# Fitting a helical minibinder to RuvA

This site on RuvA poses a problem of mixed chemistry. Exposed methionines and leucines lie close to lysines and glutamates, so a binder has to cover nonpolar surface without burying charges that have no partner. The target is the Holliday junction branch migration complex subunit RuvA from Bacteroides thetaiotaomicron, and the binder is a three-helix protein of 82 residues. All structures and effects on binding described here are computed, and none has been measured.

Target sequence: MIEYVRGELAELSPATAVIDCNGVGYAANISLNTYSAIQGKKNCKLYIYEAIREDAYVLYGFADKQEREIFLLLISVSGIGGNTARMILSALSPAELVNVISTENANLLKTVKGIGLKTAQRVIVDLKDKIKTMGATVAGGSASAGMLLQSASVEVQEEAVAALTMLGFAAAPSQKVVLAILKEEPDAPVEKVIKLALKRL

Starting binder: GFLRAIFEETLYLQRNGRGIDPRIMNAIHRGFTSLLREEAHTPAMARENRRMREELAVAFRAFMRRRMEEAMEAEEHAEHHQ

Structure prediction before any mutation:
């Protein structure tokens, strides 16, 4: 069983990542949450679920164990396959999904392609008690701080400037404001940097 | 004003944007909706900003769905290129 792959991020798209592990490229299907977490990294570690069937062998990759645990819970529900679970985790973060299930918001789950009302209700019924334990883990979860801080700071700068220029602001003023904000708050998430930049621009 | 102008550009990008990195779109959406919450200083502003956030949320979900579907479609074509 492959627990994880660690290596160079050789290829990346919104749906697939290829990790080069000493000359062996492992292609894994990912969610947009995982894509967002690893985008811009030169090297990364993906946790793996191997979907082995008579007619297919597919790797699913996750930025952390929590997302993999939620994915495994989702595919345990009748009517939820790996691609549907990726679409759910692309539309909702792990924390948002825990909230949707806890509050029994079947209408929100219905909005995901391939999920009708009965399947959404089944997800809620099957996972409500299991996700309560997961909710405690999500609140107490931790991440590799040293690696994340270094990578996140550069990535946040680039993303914030890209976001502002896409909204029509000039690149040079945008970069200046973003750098000033990150000097003041090195740990600010990209959404806060953009919010503060919009107030200053 | 300024909030309305950014709302219109964000909504346009979410509805009509092509080739936009989903990570960048997510950053725009989360950053601007946070600003709309913060700049709700009167009941009238709060109502208008809430309406803008609701409209953006619908467009944002549609954008992310399209981008995921396009990525899955590209995977399928790559598998059939034999």

Each variant is made from the template, meaning the best design so far, and is compared with it. Mutations are always in the binder.

## 1. Ile20Ser and Glu38Asp

Ile20, in the loop before helix 2, rests on target Met166, while Glu38 in helix 2 forms salt bridges with target Lys195 and Lys199. According to the prediction, the Ile20Ser/Glu38Asp variant binds worse than the template. It cannot be placed reliably on RuvA. Lost nonpolar cover or the shorter reach of aspartate could be responsible, and neither mutation is kept.

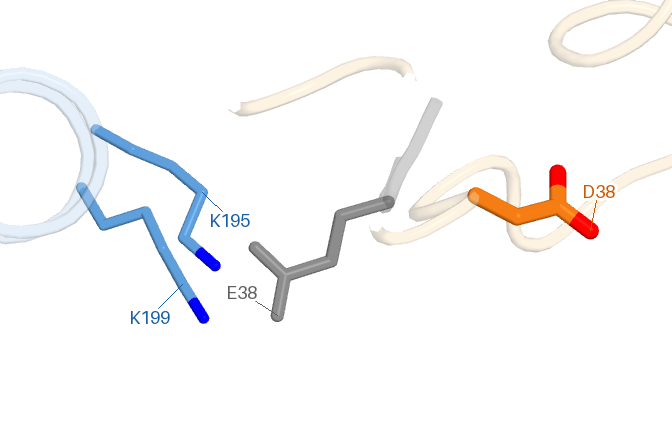
Glu38Asp, laid onto the earlier pose near Lys195 and Lys199, with the old side chain gray, the new one orange and target residues blue. Here and below, any dashes link polar atoms that lie close in one sampled model; a bond that most other predictions lack is treated as absent in the text.

## 2. Ile6Arg and Arg65Phe

Ile6 in helix 1 lies against target Leu167 and Phe169, and Arg65 in helix 3 grazes target Thr111. Introduced into the template, Ile6Arg and Arg65Phe produce a predicted loss in binding. No dependable pose emerges. A charge facing leucine and phenylalanine is a plausible cost, though Phe65 may contribute too.

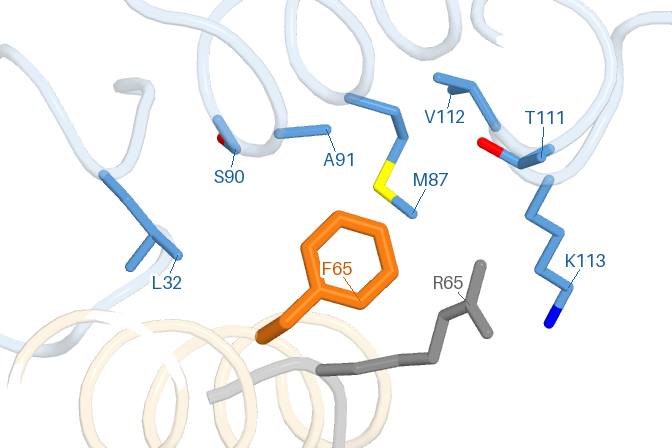
Arg65Phe among target Met87, Ala91, Thr111 and Val112.

## 3. Gly31Gln

Gly31 in helix 2 lightly contacts target Glu191, Ile194 and Lys195. Following Gly31Gln, predicted binding is sharply reduced. The model gives no trustworthy placement, but this time the mutation stands alone. The helices probably approach too closely here to admit a glutamine side chain, and glycine stays.

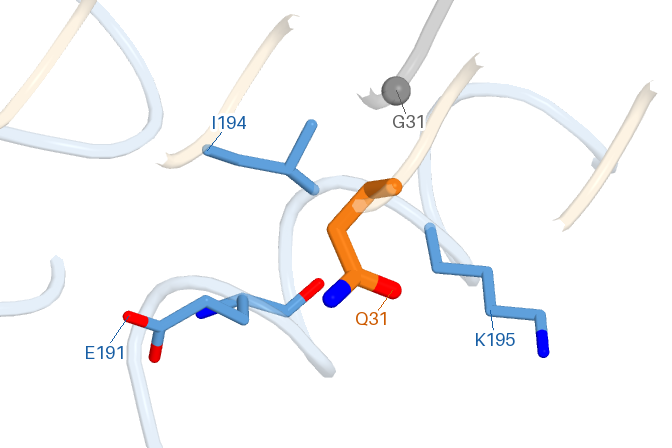
Gly31Gln beside target Glu191, Ile194 and Lys195.

## 4. Arg23Glu and Met68Tyr

Arg23 in helix 2 touches target Gln39 and pairs with Glu155 and Glu159, while Met68 in helix 3 meets target Arg86 and Met87. The binder with Arg23Glu and Met68Tyr is predicted to be much weaker than the template. Its pose is unresolved. Reversing the charge likely turns attraction into repulsion, and a rigid tyrosine ring may also fit poorly where methionine can bend.

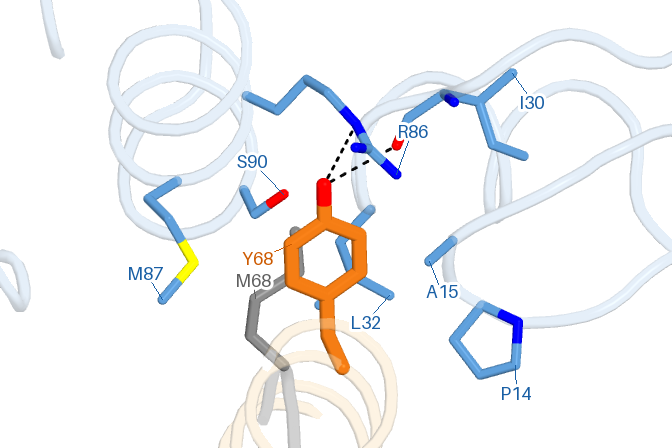
Met68Tyr near target Leu32, Arg86, Met87 and Ser90.

## 5. Asp21Gln and Ser34Glu

Loop residue Asp21 has no persistent partner on RuvA, and Ser34 in helix 2 touches target Lys195. With Asp21Gln and Ser34Glu in place, the variant is expected to roughly match the template. Gln21 remains unengaged, and Glu34 lies against the lysine without forming a salt bridge. Merely bringing opposite charges close seems to add little, and the template stands.

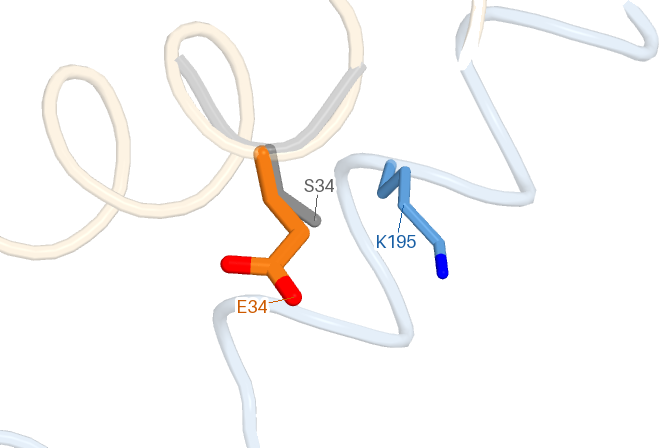
Ser34Glu beside target Lys195, with the old binder laid onto the new pose.

## 6. Ser34Gln and Glu38Gln

Ser34 and Glu38, a helical turn apart, both contact target Lys195, and the glutamate pairs its charge with that lysine and Lys199. The prediction has the Ser34Gln/Glu38Gln variant binding worse than the template. Gln34 still touches Lys195 and Gln38 hydrogen-bonds to it, but the salt bridges vanish, and binder Ile6 leaves target Leu167. Since position 34 accepts the similarly sized glutamate, neutralizing Glu38 is the likelier cause.

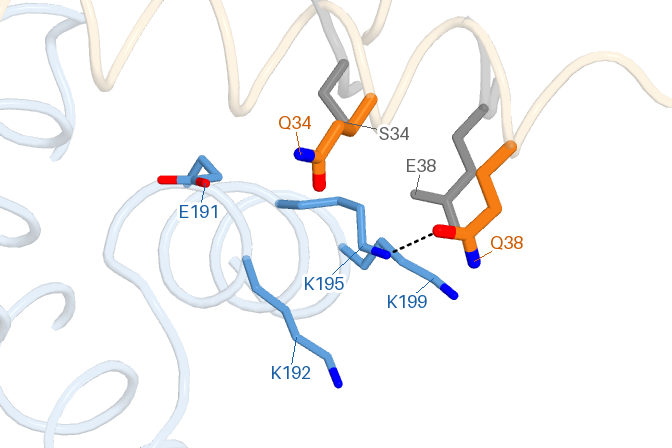
Ser34Gln and Glu38Gln near target Glu191, Lys192, Lys195 and Lys199.

## 7. Ile24Arg

Ile24 in helix 2 nestles among target Glu159, Ala162, Ala163 and Met166. Placed in the template, Ile24Arg produces no net change in computed binding. Arginine keeps those neighbors and adds a salt bridge to Glu159, while binder Ile6 loses target Leu167. Its aliphatic stem apparently stands in for isoleucine, and the cost of partly burying a charge may offset the bridge. Ile24 is retained.

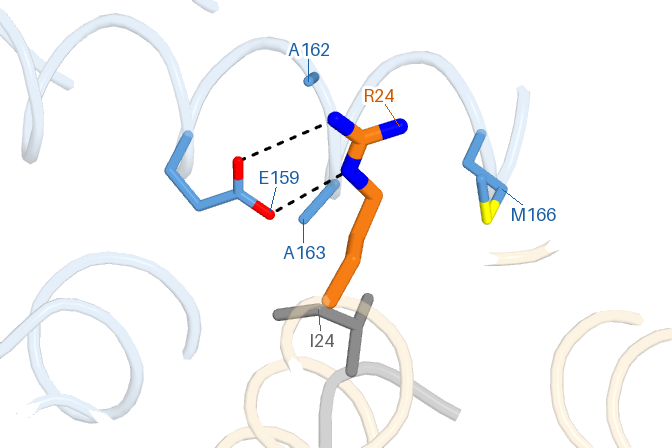
Ile24Arg among target Glu159, Ala162, Ala163 and Met166.

## 8. Arg23Glu and Ala71Lys

Arg23 pairs with target Glu155 and Glu159, whereas Ala71 in helix 3 only brushes target Ala15. Following Arg23Glu and Ala71Lys, modelled binding falls steeply. There is no reliable complex to inspect. Repulsion at position 23 is again the suspect, although the larger Lys71 cannot be cleared.

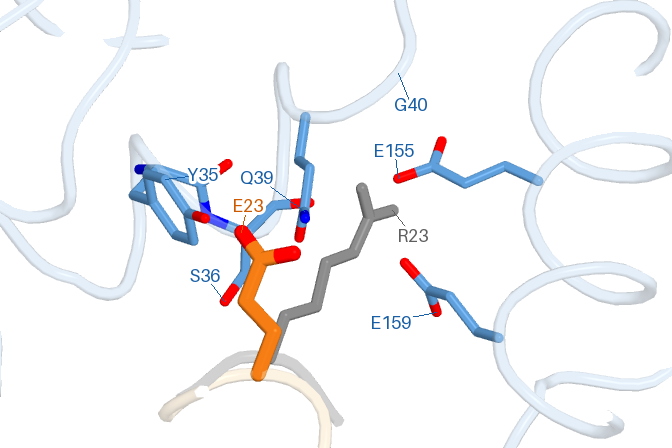
Arg23Glu, laid onto the earlier pose near target Gln39, Glu155 and Glu159.

## 9. Arg23Glu and Glu75Asp

The same charge reversal now accompanies the shortening of Glu75, which hydrogen-bonds from helix 3 to target Thr16. The binder with Arg23Glu and Glu75Asp is predicted to be far weaker than the template, and its placement stays uncertain. A large loss with each different companion points to Glu23 clashing electrostatically with the target's glutamates, though it is never tested alone.

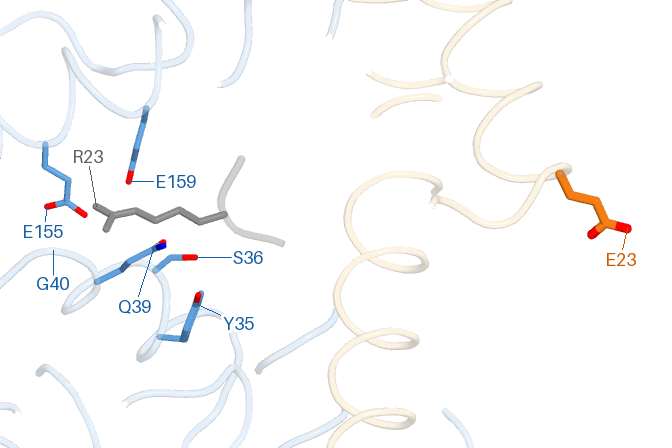
Arg23Glu on the earlier pose, with target Tyr35, Ser36, Glu155 and Glu159.

## 10. Ala27Gly and Arg65Gln

The template is still the starting design, where Ala27 in helix 2 sits against target Val190 and Arg65 skims target Thr111. With Ala27Gly and Arg65Gln, the variant is expected to outperform it by a wide margin, and it becomes the template.

Gln65 settles against target Met87, Ala91 and Val112 and hydrogen-bonds to the backbone of Thr111 and Lys113. Gly27 makes only glancing contact with target Glu191 and Ile194. Binder Arg61 gains target Leu108, binder Met68 trades target Arg86 for Ser31 and Ser90, and binder Arg23 loses its bridge to target Glu155. A neutral amide plausibly suits the backbone of this lysine-bearing loop, and removing a methyl group may let helix 2 reseat. The two contributions cannot be separated.

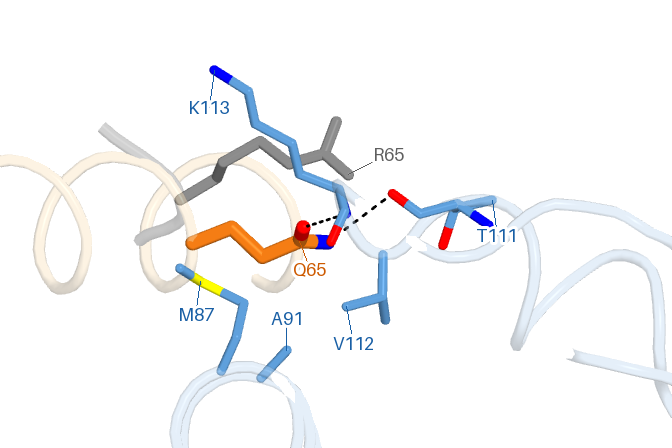
Arg65Gln among target Met87, Ala91, Thr111, Val112 and Lys113.

## 11. Asn26Met

Asn26 in helix 2 just reaches target Ser36. According to the prediction, the Asn26Met variant binds better than the template. Methionine lies against both Ser36 and Leu149 of the target, and binder Arg23 gains the same neighbors. A longer, flexible nonpolar side chain probably fills space that asparagine leaves open. Met26 is carried forward.

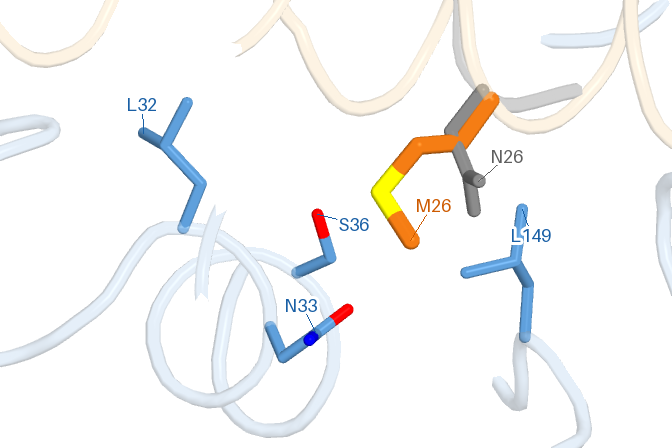
Asn26Met near target Leu32, Asn33, Ser36 and Leu149.

## 12. Glu69Val

Glu69 in helix 3 forms a salt bridge with target Lys113. Introduced into the template, Glu69Val leaves predicted binding essentially unchanged. Valine contacts target Met87 instead, while binder Glu38 gains packing with target Lys199 and binder Ile24 loses target Ala162. This looks like an even exchange of an ion pair for nonpolar contact, and Glu69 stays.

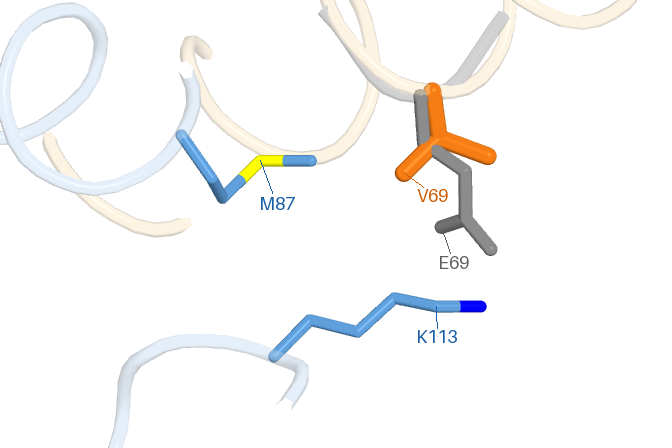
Glu69Val beside target Met87 and Lys113.

## 13. Asp21Pro and Gln65Arg

In the current template, Asp21 hydrogen-bonds to target Tyr35 and Gln39, and Gln65 to the backbone of target Thr111 and Lys113. Following Asp21Pro and Gln65Arg, computed binding is greatly reduced. Those hydrogen bonds disappear: Pro21 merely grazes target Met166, and Arg65 retains only target Met87. Binder Pro22 and Arg23 also shed contacts. The result fits an important role for Gln65, but proline may independently distort the binder's loop.

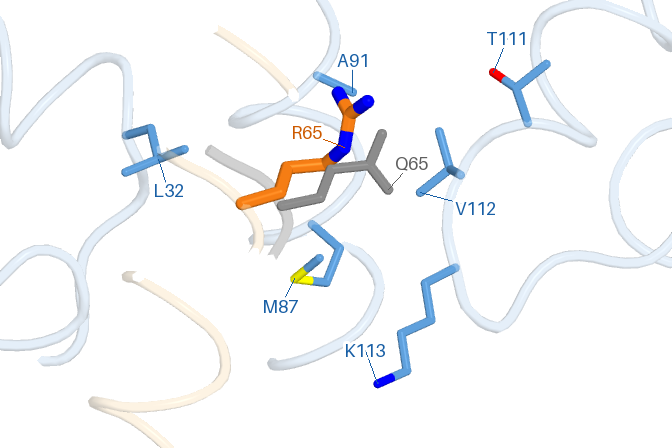
Gln65Arg near target Met87, Thr111, Val112 and Lys113.

## 14. Gly27Met and Gln65Trp

Gly27 lightly touches target Leu149, Glu191 and Ile194, while Gln65 holds the target loop around Val112. The binder with Gly27Met and Gln65Trp is modelled as much weaker than the template. Met27 reaches target Glu159 and Val190, and Trp65 covers target Met87, Ser90, Val112 and Lys113 without the backbone hydrogen bonds. Binder Asp21 loses target Gln39, and binder Arg23 loses target Leu149. Added bulk seems a poor substitute for polar fit, and it may also displace helix 2.

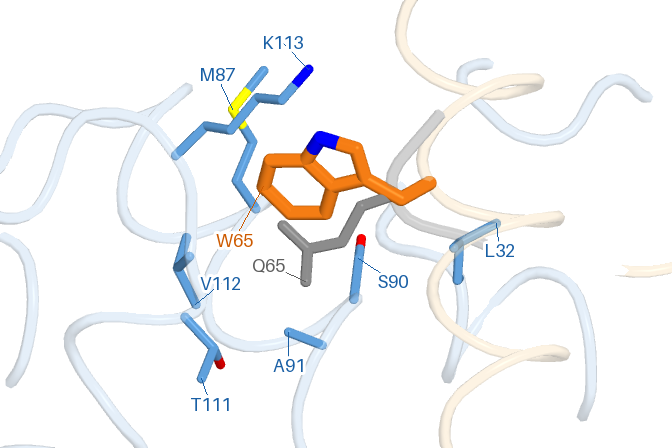
Gln65Trp among target Met87, Ser90, Val112 and Lys113.

## 15. Leu35Glu and Gln65Val

Leu35 in helix 2 lies among target Lys195, Leu198 and Lys199, and Gln65 spans target Met87, Ala91 and the Thr111 loop. If Leu35Glu and Gln65Val are made, the template is expected to remain by far the better binder. The variant has no well-defined pose. Despite the nearby lysines, position 35 probably needs to cover leucine and the lysines' hydrocarbon stems, while valine cannot reproduce glutamine's side-chain hydrogen bonds.

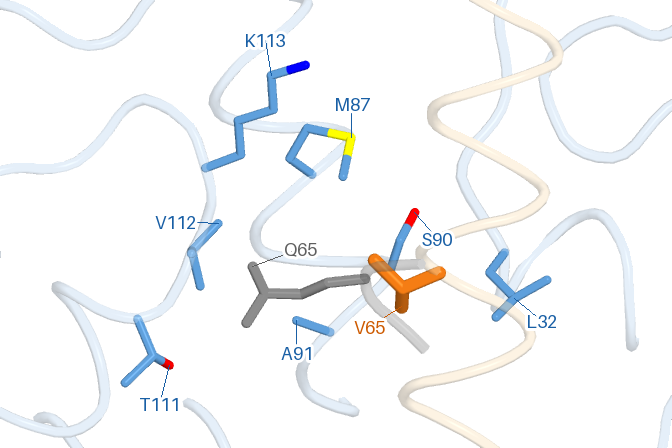
Gln65Val near target Met87, Ala91, Thr111 and Lys113.

## 16. Asp21His and Met68Gln

Asp21 bonds to target Tyr35 and Gln39, and Met68 sits among target Ala15, Ser31, Leu32, Met87 and Ser90. According to the prediction, the Asp21His/Met68Gln variant binds worse than the template. The binder shifts, with His21 meeting target Leu32, Asn33 and Ser36 and hydrogen-bonding to Asn33. Gln68 bonds to the backbone of target Thr111. These new bonds apparently fail to repay the packing lost by binder Met68, Pro22 and Arg23.

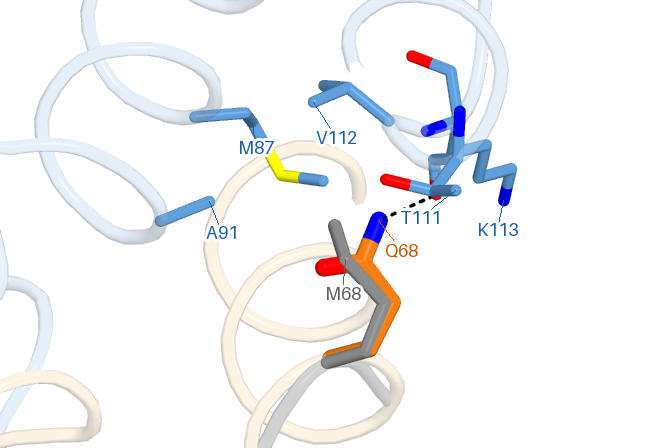
Met68Gln near target Met87, Thr111 and Lys113, with the old binder laid onto the new pose.

## 17. Arg61Val and Met64Val

In helix 3, Arg61 lies along target Ala91, Leu92 and Leu108, and Met64 touches target Leu32. Together, Arg61Val and Met64Val produce no net change in predicted binding. Val61 meets target Ala91, Thr111 and Val112, and Val64 meets target Ser90 and Ala91. Contacts elsewhere are both gained and lost, suggesting that the interface repacks to a similar fit. Neither valine is adopted.

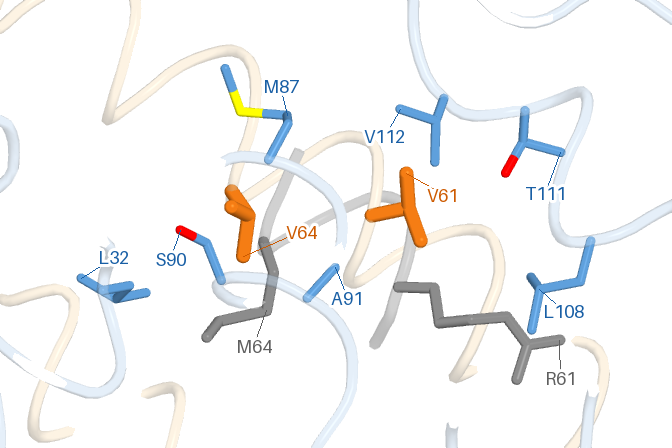
Arg61Val and Met64Val near target Leu32, Ser90, Ala91 and Leu108.

## 18. Glu69Trp

Glu69, paired with target Lys113, is here replaced by a large aromatic residue. Following Glu69Trp, modelled binding is about the same. Tryptophan rests against target Met87 and Lys113, and binder Glu75 gains a hydrogen bond to target Ser13. As with valine, packing seems to compensate for the missing salt bridge, and the template is kept.

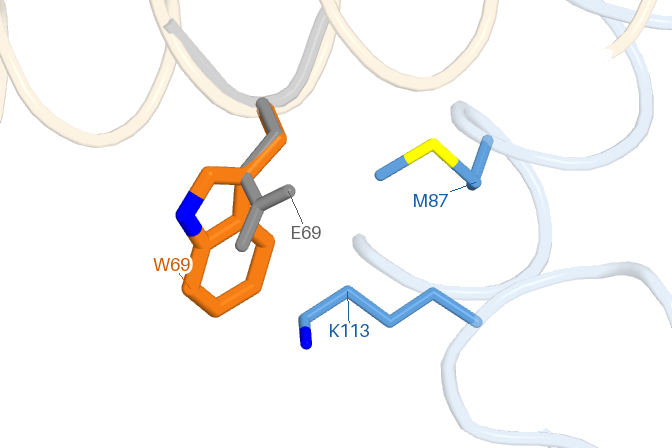
Glu69Trp beside target Met87 and Lys113.

## What RuvA asks of a binder

The best design overall is variant 11, which carries Asn26Met, Ala27Gly and Arg65Gln. It is predicted to bind far better than the start, with a confidently modelled interface.

Final binder: GFLRAIFEETLYLQRNGRGIDPRIMMGIHRGFTSLLREEAHTPAMARENRRMREELAVAFRAFMQRRMEEAMEAEEHAEHHQ

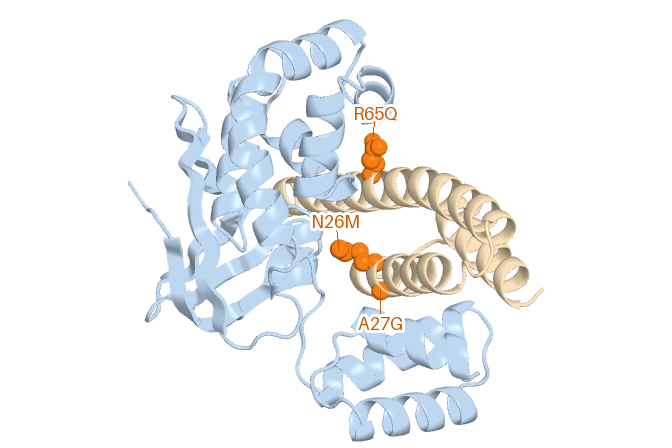
The whole final complex, with RuvA pale blue, the binder pale orange and the side chains that differ from the start as orange spheres.

The predictions favor a nonpolar face in which binder Phe2, Ile6, Leu13, Ile20, Ile24, Ile28, Phe32 and Leu35 cover target Met166, Leu167, Phe169 and Leu198, although several of these positions are never varied. Complementary charges flank it, with binder Arg23 against target Glu159 and binder Glu38 against target Lys195 and Lys199. Helix 2 does best with methionine at 26, glycine at 31 and probably a very small residue at 27. On helix 3, the models favor glutamine at 65 to engage the target's loop backbone and methionine at 68 for packing.

Positions 61, 64 and 69 tolerate the nonpolar replacements tried, while 24 accepts arginine and 34 glutamate, all without predicted gain. The clearest things to avoid are bulk at 31 and an acid at 23. With less certainty, because the mutations come in pairs, the predictions also argue against charge at 6 or 35, shortening or neutralizing Glu38, and replacing Ile20, Gln65 or Met68.